# Designing a minibinder against an F5/8 type C domain-containing protein from Neognathae

Target, an F5/8 type C domain-containing protein (the sequence may be one domain of it): MQNNSFGLSVCGLLGCNKSLSLEEGFLSKSQITASSYWEDSNEFGQLFQWSPDKAWLQVPGLAWASNHSSNREWLEIDLGEKKRITGILKPEQSVYVLLQIFQGNSNSGDVVRNNFIPPIVARYVRIIPQTWNQRIALKLELMGCRIMQGMG

Starting binder design, the first parent: MTKEEFRKRTINILAYSELDDGSYDPIGLVVSPFDKNGKYIGTLYSLPKIYKGDDLDEIYEELLDEFIKTEEYKKLVEKLEK

Predicted structure:
Amino acid sequence: MQNNSFGLSVCGLLGCNKSLSLEEGFLSKSQITASSYWEDSNEFGQLFQWSPDKAWLQVPGLAWASNHSSNREWLEIDLGEKKRITGILKPEQSVYVLLQIFQGNSNSGDVVRNNFIPPIVARYVRIIPQTWNQRIALKLELMGCRIMQGMG
Amino acid sequence: MTKEEFRKRTINILAYSELDDGSYDPIGLVVSPFDKNGKYIGTLYSLPKIYKGDDLDEIYEELLDEFIKTEEYKKLVEKLEK
């Protein structure tokens, strides 16, 4: 029983099971911020920013990574408007060192879905990691939909 | 299980909206702890309370302190300790 990775919804909560970041206009209307983010440079002085915008699963490359590791770090998504949120997708590891996210090893392609039962109606979602391996690093997707009954 | 041990087994999510008067409604804590196999078990918790101008870190701590007193928390801990 596999979900269609692009189609998203299996049986869904009433079709309210779409990747929010792939919704038309979503990225231009939303904002993602964090308490801090890590900047890394290679031996040639090229700067790599592990900024909050890298946290979306569909954004290739890095991830969001905090500048320091503590339980006071956070990642916050302003959805731009209230949305119905039905779940979150994350790589199978909770929060971990970047290499697992981007090496494409045999375990890194799997995502874990956490369903929100009941769904949440909210505009802001703040994620507050409490454990990590070496450094907080996060990729994610939020599943949900617009408030459909309020289409009037 | 202590509060700190529970905290370390969760990725906590604070979900909220603003009201017109600057208060927050609804504010909910989605508690997404791992079971021993690394699978997330999620639950939603909120208080019947309007938060106005408050520090989100303080709201998070209040919600967690109240959640750990609930029967839902006790059931969740039983699952986590299996």

All structures, contacts and binding effects described here are inferred by computation; none has been observed in an experiment.

## Strand 1 and strand 3

Round 1 makes two replacements in the binder's strand 1, A15N and S17D. Together they are predicted to destabilize the complex strongly, so the starting design remains the parent. In that parent, A15 is a small apolar residue resting against the target's I120. S17 lies against the target's K82, and its side chain hydrogen-bonds to the backbone of the target's R123. The variant's placement on the target is too uncertain for its new contacts to be read. Asparagine is larger and more polar than alanine, which may suit the spot beside I120 poorly, but the pair does not show which replacement does the harm.

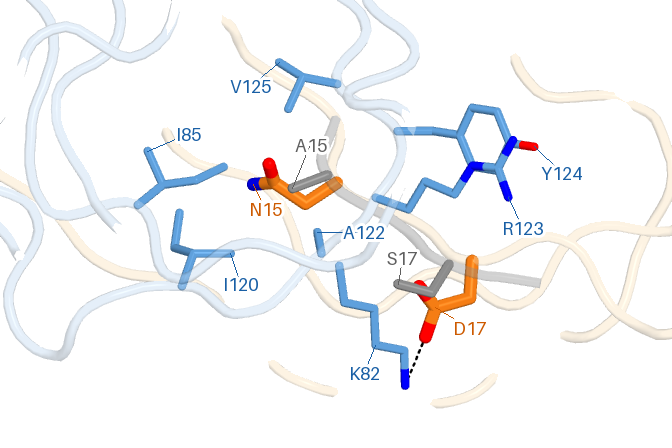
A15N and S17D in close-up, with the old side chains gray, the new ones orange and the target's residues, including K82, I120 and R123, blue. Each close-up shows one of several predicted models, with close polar atoms joined by dashes; the text follows the consensus of the predictions, so the two can differ.

Round 2 stays in strand 1 with N12S and L14D. Predicted affinity falls by a large margin, and the parent is unchanged. Both original residues pair with the target through their backbones, N12 with I128 and L14 with R126, while the side chain of L14 also rests on I128. No reliable placement emerges for the variant. The likeliest problem is L14D, since a charged aspartate is a poor substitute for leucine against an isoleucine. The part played by N12S remains unknown.

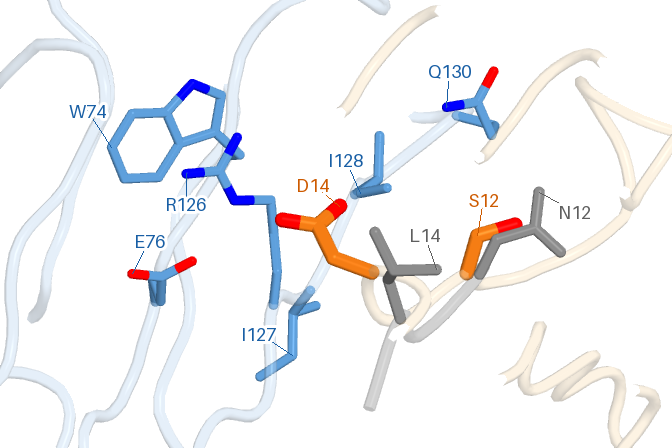
L14D and N12S, with the variant laid onto the earlier design's pose, near the target's R126, I127, I128 and Q130.

Round 3 joins Y16L in strand 1 to S32T in strand 3. This pair, too, is predicted to destabilize the complex strongly, and the parent stays. Y16 is a busy residue: it hydrogen-bonds to the target's E76, lies against E76 and Y124, and pairs through its backbone with R123 and Y124. S32 hydrogen-bonds to the target's N114. The new contacts cannot be read with any certainty. Leucine has neither a hydroxyl nor an aromatic ring, so it cannot replace what tyrosine offers E76 and Y124. Threonine keeps a hydroxyl, which makes S32T the milder change on paper, though the round does not separate the two.

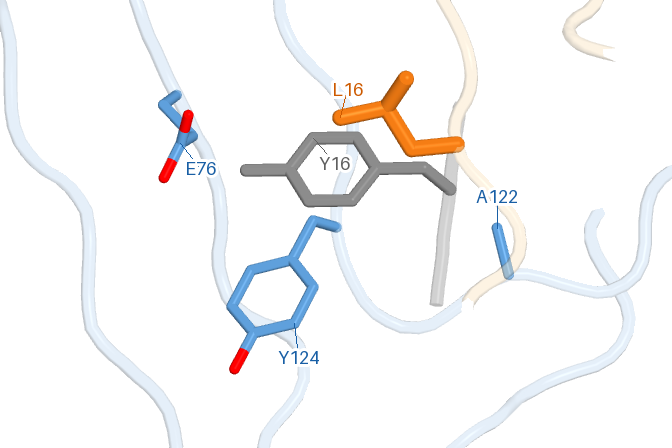
Y16L in close-up, with the target's E76, A122 and Y124.

## Helix 2, helix 1 and strand 1

Round 4 makes a single replacement in helix 2, Y60K. Predicted affinity drops sharply, and the parent is kept. Y60 sits over the target's I128 in the parent, while the position of the lysine variant is not dependably modelled. Here the loss belongs to one residue. A plausible reading is that lysine brings a positive charge to an apolar neighbor and gives up the broad aromatic surface of tyrosine.

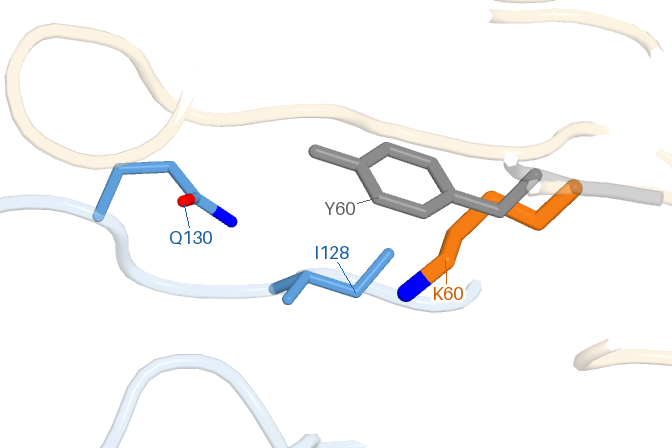
Y60K in close-up, with the target's I128 and Q130.

Round 5 combines R9D in helix 1 with Y16E in strand 1. The complex is predicted to be much less stable, and the parent does not change. R9 makes only a slight contact with the target's T131, whereas Y16 holds the contacts with E76, R123 and Y124 described above. The variant's own contacts are unclear. Glutamate at 16 would bring a negative charge toward the target's E76, also negative, so repulsion is a reasonable suspicion. R9D reverses a charge as well, and its share cannot be ruled out.

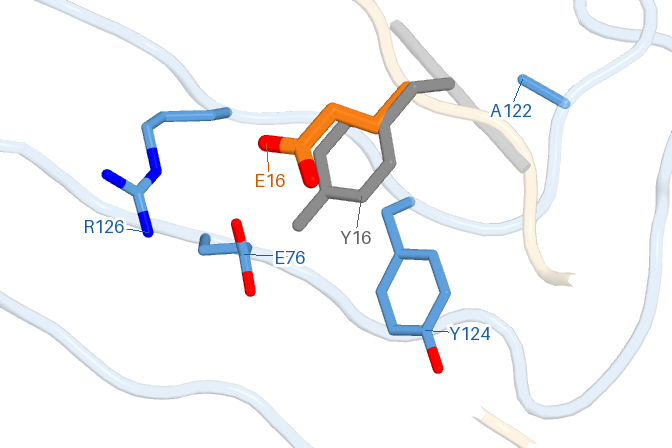
Y16E, with the variant laid onto the earlier design's pose, near the target's E76, A122, Y124 and R126.

Round 6 brings K8H in helix 1 and I11E in strand 1. Predicted affinity again falls steeply, leaving the parent in place. K8 rests on the target's T131, and I11 lies across K90 and S94. How the variant would sit is unresolved. By charge alone, a glutamate near the target's K90 might look attractive, yet the prediction goes the other way. The contacts do not say why, nor which of the two replacements matters more.

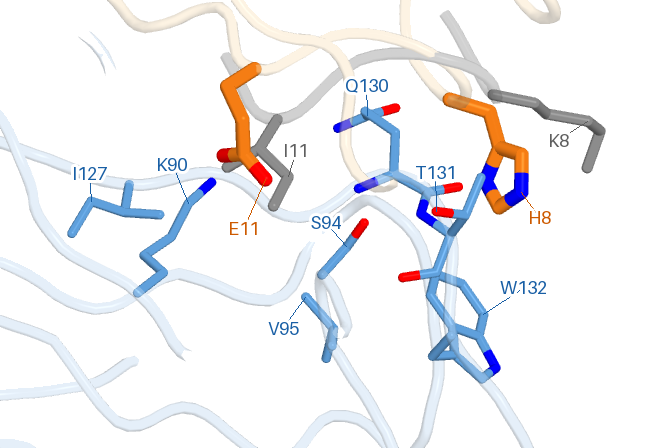
I11E and K8H, with the variant laid onto the earlier design's pose, near target residues including K90, S94, Q130 and T131.

Round 7 makes two conservative replacements in helix 2, L56I and Y60F. The pair is predicted to destabilize the complex, plainly but less drastically than the changes before it, and the parent stands. L56 lies against the target's R126 and Y60 against I128. The variant has no dependable placement. Isoleucine is a differently shaped apolar residue, and phenylalanine keeps the ring while losing the hydroxyl. Because the parent shows no hydrogen bond from Y60 to the target, the contacts leave this loss unexplained.

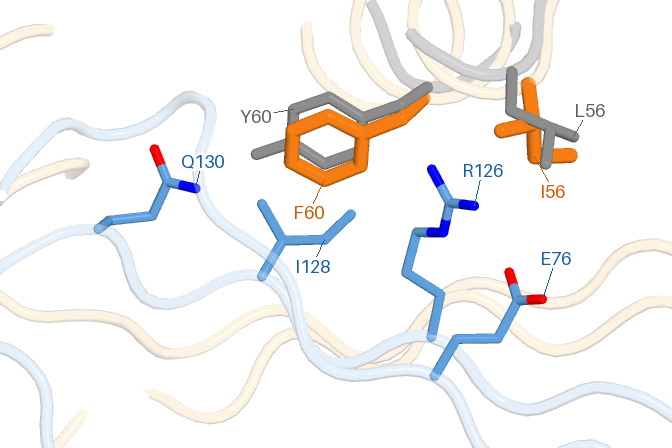
L56I and Y60F in close-up, with the target's E76, R126, I128 and Q130.

Round 8 pairs N12T in strand 1 with L56V in helix 2. Predicted affinity falls, again by a plain rather than a large margin, and the parent is retained. N12 meets the target's I128 through its backbone, a link that does not depend directly on the side chain. L56 covers part of R126. The variant's contacts are not resolved. Valine is shorter than leucine and may cover R126 less well, but N12T could equally be responsible.

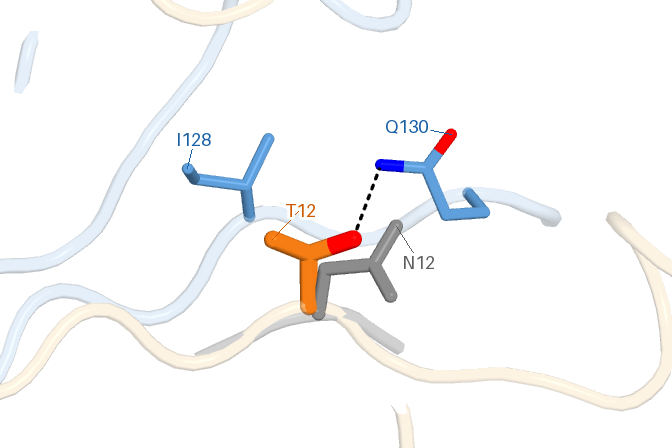
N12T in close-up, with the target's I128 and Q130.

Round 9 is a lone replacement, L14W, in strand 1. It is predicted to destabilize the complex, and the parent carries on. L14 pairs through its backbone with the target's R126 and sets its side chain on I128. Where the tryptophan would settle is uncertain. Tryptophan is apolar enough for an isoleucine neighbor, so its much greater bulk is the more likely difficulty.

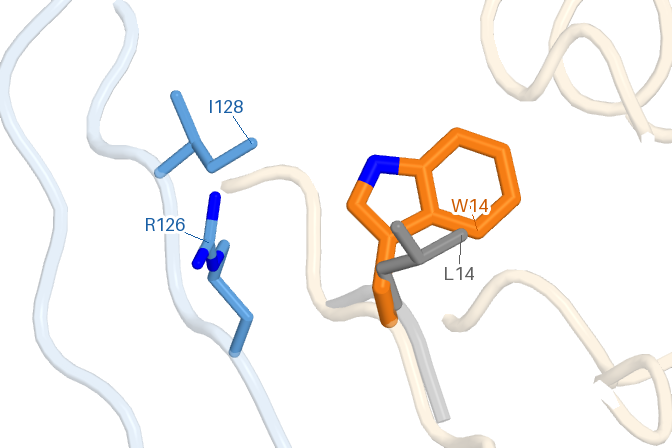
L14W in close-up, with the target's R126 and I128.

Round 10 returns to position 16 with Y16L, now accompanied by L56Y in helix 2. The predicted loss is large, and the parent remains. As before, Y16 links to the target's E76, R123 and Y124, and L56 lies on R126. No trustworthy contacts are available for the variant. The missing hydroxyl and ring at position 16 may again account for much of the loss, though L56Y also changes the size and polarity of a contact residue.

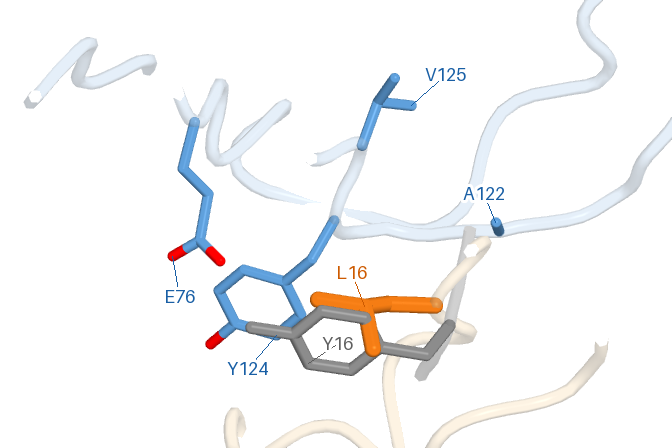
Y16L, with the variant laid onto the earlier design's pose, near the target's E76, A122, Y124 and V125.

Round 11 makes one replacement, A15V, in strand 1. Predicted affinity falls, and the parent is not replaced. A15 touches the target's I120, and the model gives no firm position for the valine. Valine is as apolar as this neighborhood could ask for, so polarity cannot be the objection here. The extra size is a better candidate, and it would fit the asparagine variant at this position too.

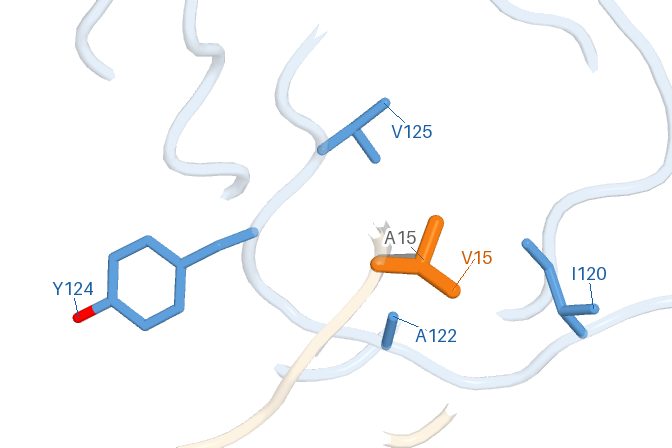
A15V in close-up, with the target's I120, A122, Y124 and V125.

## Loops and strand 1

Round 12 changes one loop residue, P26D. It is predicted to stabilize the complex, and the design carrying it becomes the new parent. P26 only grazes the target's V121, and D26 has no lasting contact with the target at all. Elsewhere, S17 no longer rests on the target's K82. Nothing in these contacts accounts for the gain, so the benefit of aspartate here is a computed result without a visible cause.

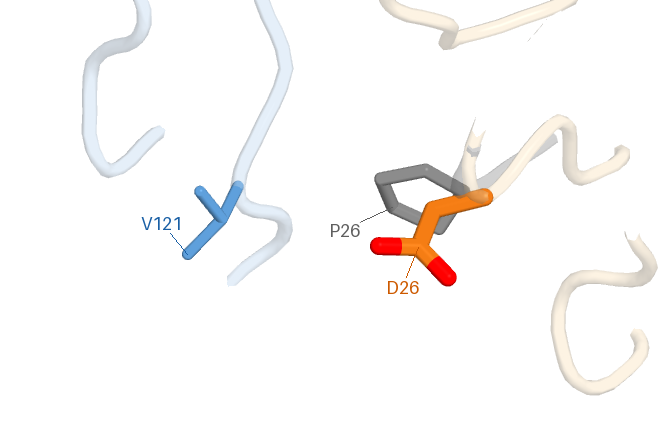
P26D in close-up, with the target's V121.

Round 13 builds on that parent with S17D in strand 1 and I27V in a loop. Predicted affinity rises, and both replacements are carried forward. The side chain of S17 hydrogen-bonds to the backbone of the target's R123. D17 keeps that bond and adds a salt bridge to K82, lying against it as well. Position 27 has no steady contact before or after, and I11 regains its contact with K90. The attraction between aspartate and lysine is a natural explanation, although I27V came along and its effect is not isolated. S17D was also present in the first round, where it accompanied A15N in a different parent.

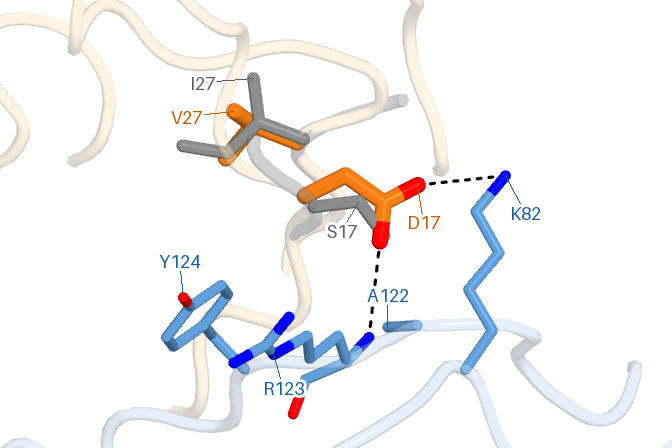
S17D and I27V in close-up, with the target's K82, A122, R123 and Y124.

Round 14 sets L14I in strand 1 beside S46A in a loop. The complex is predicted to be strongly destabilized, so the parent from the previous round stays. This variant does have a readable pose, and it looks almost untroubled: I14 keeps both the backbone pairing with the target's R126 and the contact with I128. Neither serine nor alanine at 46 meets the target steadily, and the binder's Y45 even gains a contact with I120. The size of the loss is therefore not explained by the contacts.

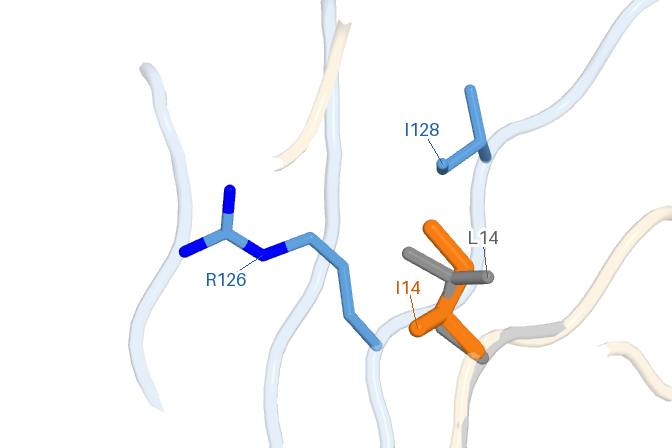
L14I in close-up, with the target's R126 and I128.

Round 15 makes a single loop replacement, K36Y. Predicted affinity falls sharply, and the parent is unchanged. Neither the lysine nor the tyrosine has a steady contact with the target. What does change is at a distance: S32 loses its hydrogen bond to the target's N114. That loss may contribute, but it hardly seems enough to explain so large an effect.

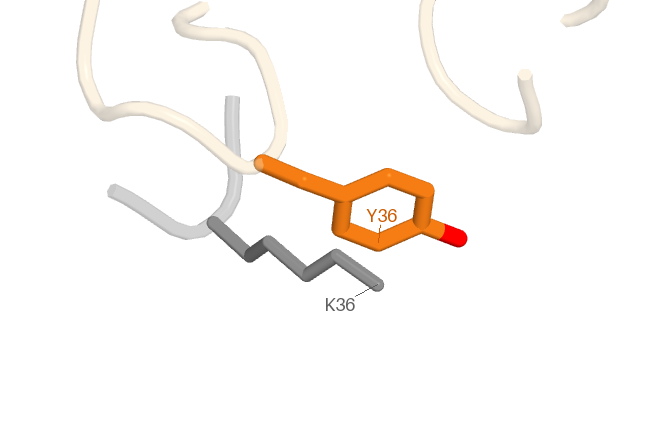
K36Y in close-up, with no target residue near enough to be drawn.

## Strand 1, the helices and the loop at 40 and 41

Round 16 combines D17S in strand 1 with Y60I in helix 2. The pair is predicted to destabilize the complex, and the parent holds. S17 keeps the side-chain hydrogen bond to the backbone of the target's R123 but gives up the salt bridge and contact with K82. D26 now forms a salt bridge with K82 instead. I60 still rests on I128, while I11 loses K90 and L14 loses I128. Losing the charge at 17 is a likely contributor, softened perhaps by D26, but Y60I may share the blame.

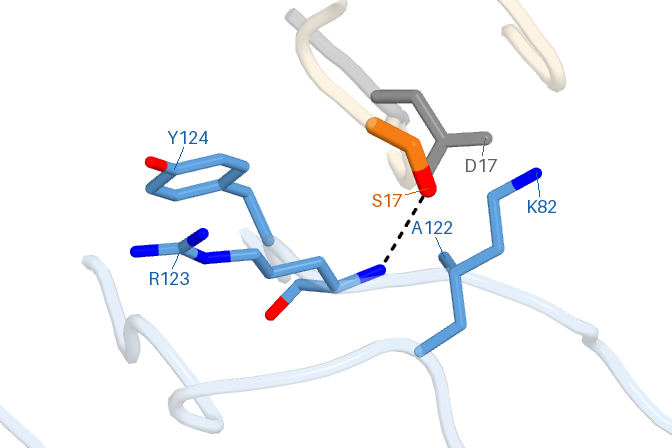
D17S in close-up, with the target's K82, A122, R123 and Y124.

Round 17 places K8E in helix 1 and L44R in strand 4. Predicted affinity falls, and the parent is kept. K8 has only light contact with the target's Q130 and T131, and E8 settles more firmly against T131. Position 44 has no steady contact with either residue. The binder as a whole shifts, however, and three contacts vanish: I11 with K90, S32 with N114, and Y40 with N114. These losses fit the poorer prediction, though they do not reveal which replacement moves the binder.

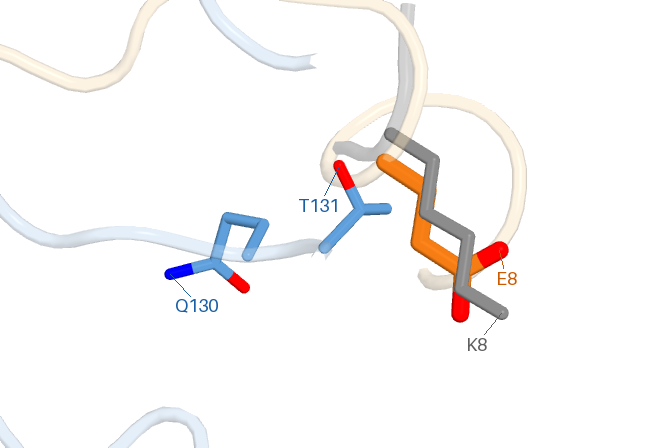
K8E, with the old binder laid onto the new pose, near the target's Q130 and T131.

Round 18 changes position 16 alone, with Y16A. The complex is predicted to be strongly destabilized, and the parent remains. Y16 still hydrogen-bonds to the target's E76, lies against Y124 and pairs through its backbone with R123 and Y124. The alanine variant has no reliable placement. With no second replacement to share the loss, the tyrosine side chain itself appears important, presumably because alanine offers neither its hydroxyl nor its ring.

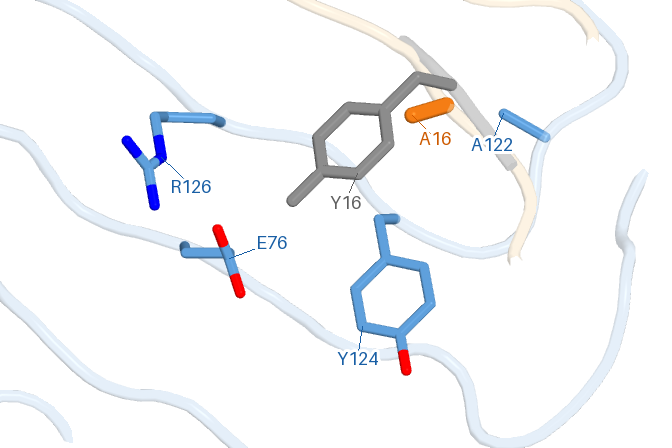
Y16A in close-up, with the target's E76, A122, Y124 and R126.

Round 19 changes two neighbors in a loop, Y40F and I41V. Predicted affinity rises, and the design with both replacements becomes the parent. Y40 lies against the target's K90, V112 and N114 and hydrogen-bonds to S94. F40 gives up most of this, keeping light contact with N114 and N115. V41, by contrast, now rests on I117, which I41 did not steadily reach. The binder shifts, N12 gains contact with Q130, and E18 loses Y124. The new apolar contact at I117 may help outweigh what F40 loses, but the two effects cannot be separated.

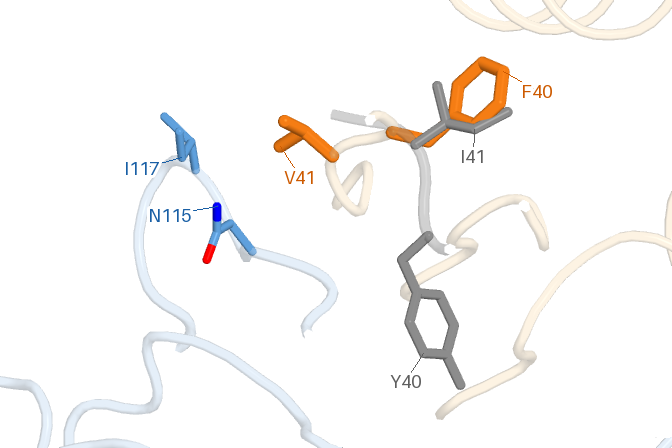
Y40F and I41V, with the old binder laid onto the new pose, near the target's N115 and I117.

## The final design

The best design is the one from the last round. It carries P26D, S17D, I27V, Y40F and I41V, and its predicted affinity is far higher than that of the starting design.

Final binder design: MTKEEFRKRTINILAYDELDDGSYDDVGLVVSPFDKNGKFVGTLYSLPKIYKGDDLDEIYEELLDEFIKTEEYKKLVEKLEK

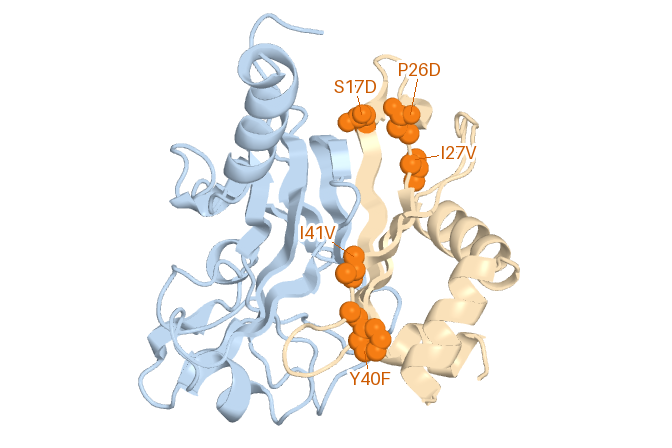
The whole final complex, with the target pale blue, the binder pale orange and the side chains that differ from the start shown as orange spheres.

## What this target wants from a binder

The predictions favor a binder whose strand 1 runs along the target's strand residues R123 to I128. Position 16 is the clearest anchor. Tyrosine is favored there, meeting E76 and Y124, and every departure from it, to leucine, glutamate or alanine, is predicted to be very costly; only alanine was changed alone. Position 14 favors leucine against I128. Tryptophan alone is unfavorable, and aspartate and isoleucine fare badly in pairs. Position 15 favors a small residue: valine alone is unfavorable, as is asparagine in company.

Position 17 favors a negative charge facing K82, with the side chain also bonding to the backbone of R123. This rests on paired replacements in both directions, so it is likely rather than settled.

From helix 2, position 60 favors tyrosine over I128. Lysine is clearly disfavored, while phenylalanine and isoleucine are doubtful because each came with another change. Leucine at 56, beside R126, is the safest choice on present evidence, though no replacement there was isolated.

In the loops, aspartate is favored over proline at 26 and lysine over tyrosine at 36, both for reasons the contacts do not show. Phenylalanine at 40 with valine at 41 is favored as a pair, with valine reaching I117.

What the predictions advise against is charge placed on the I128 surface, added bulk at position 15, and the loss of the tyrosine at 16. They also counsel caution: a replacement can keep its contacts, as isoleucine does at 14, and still belong to a design that fares much worse.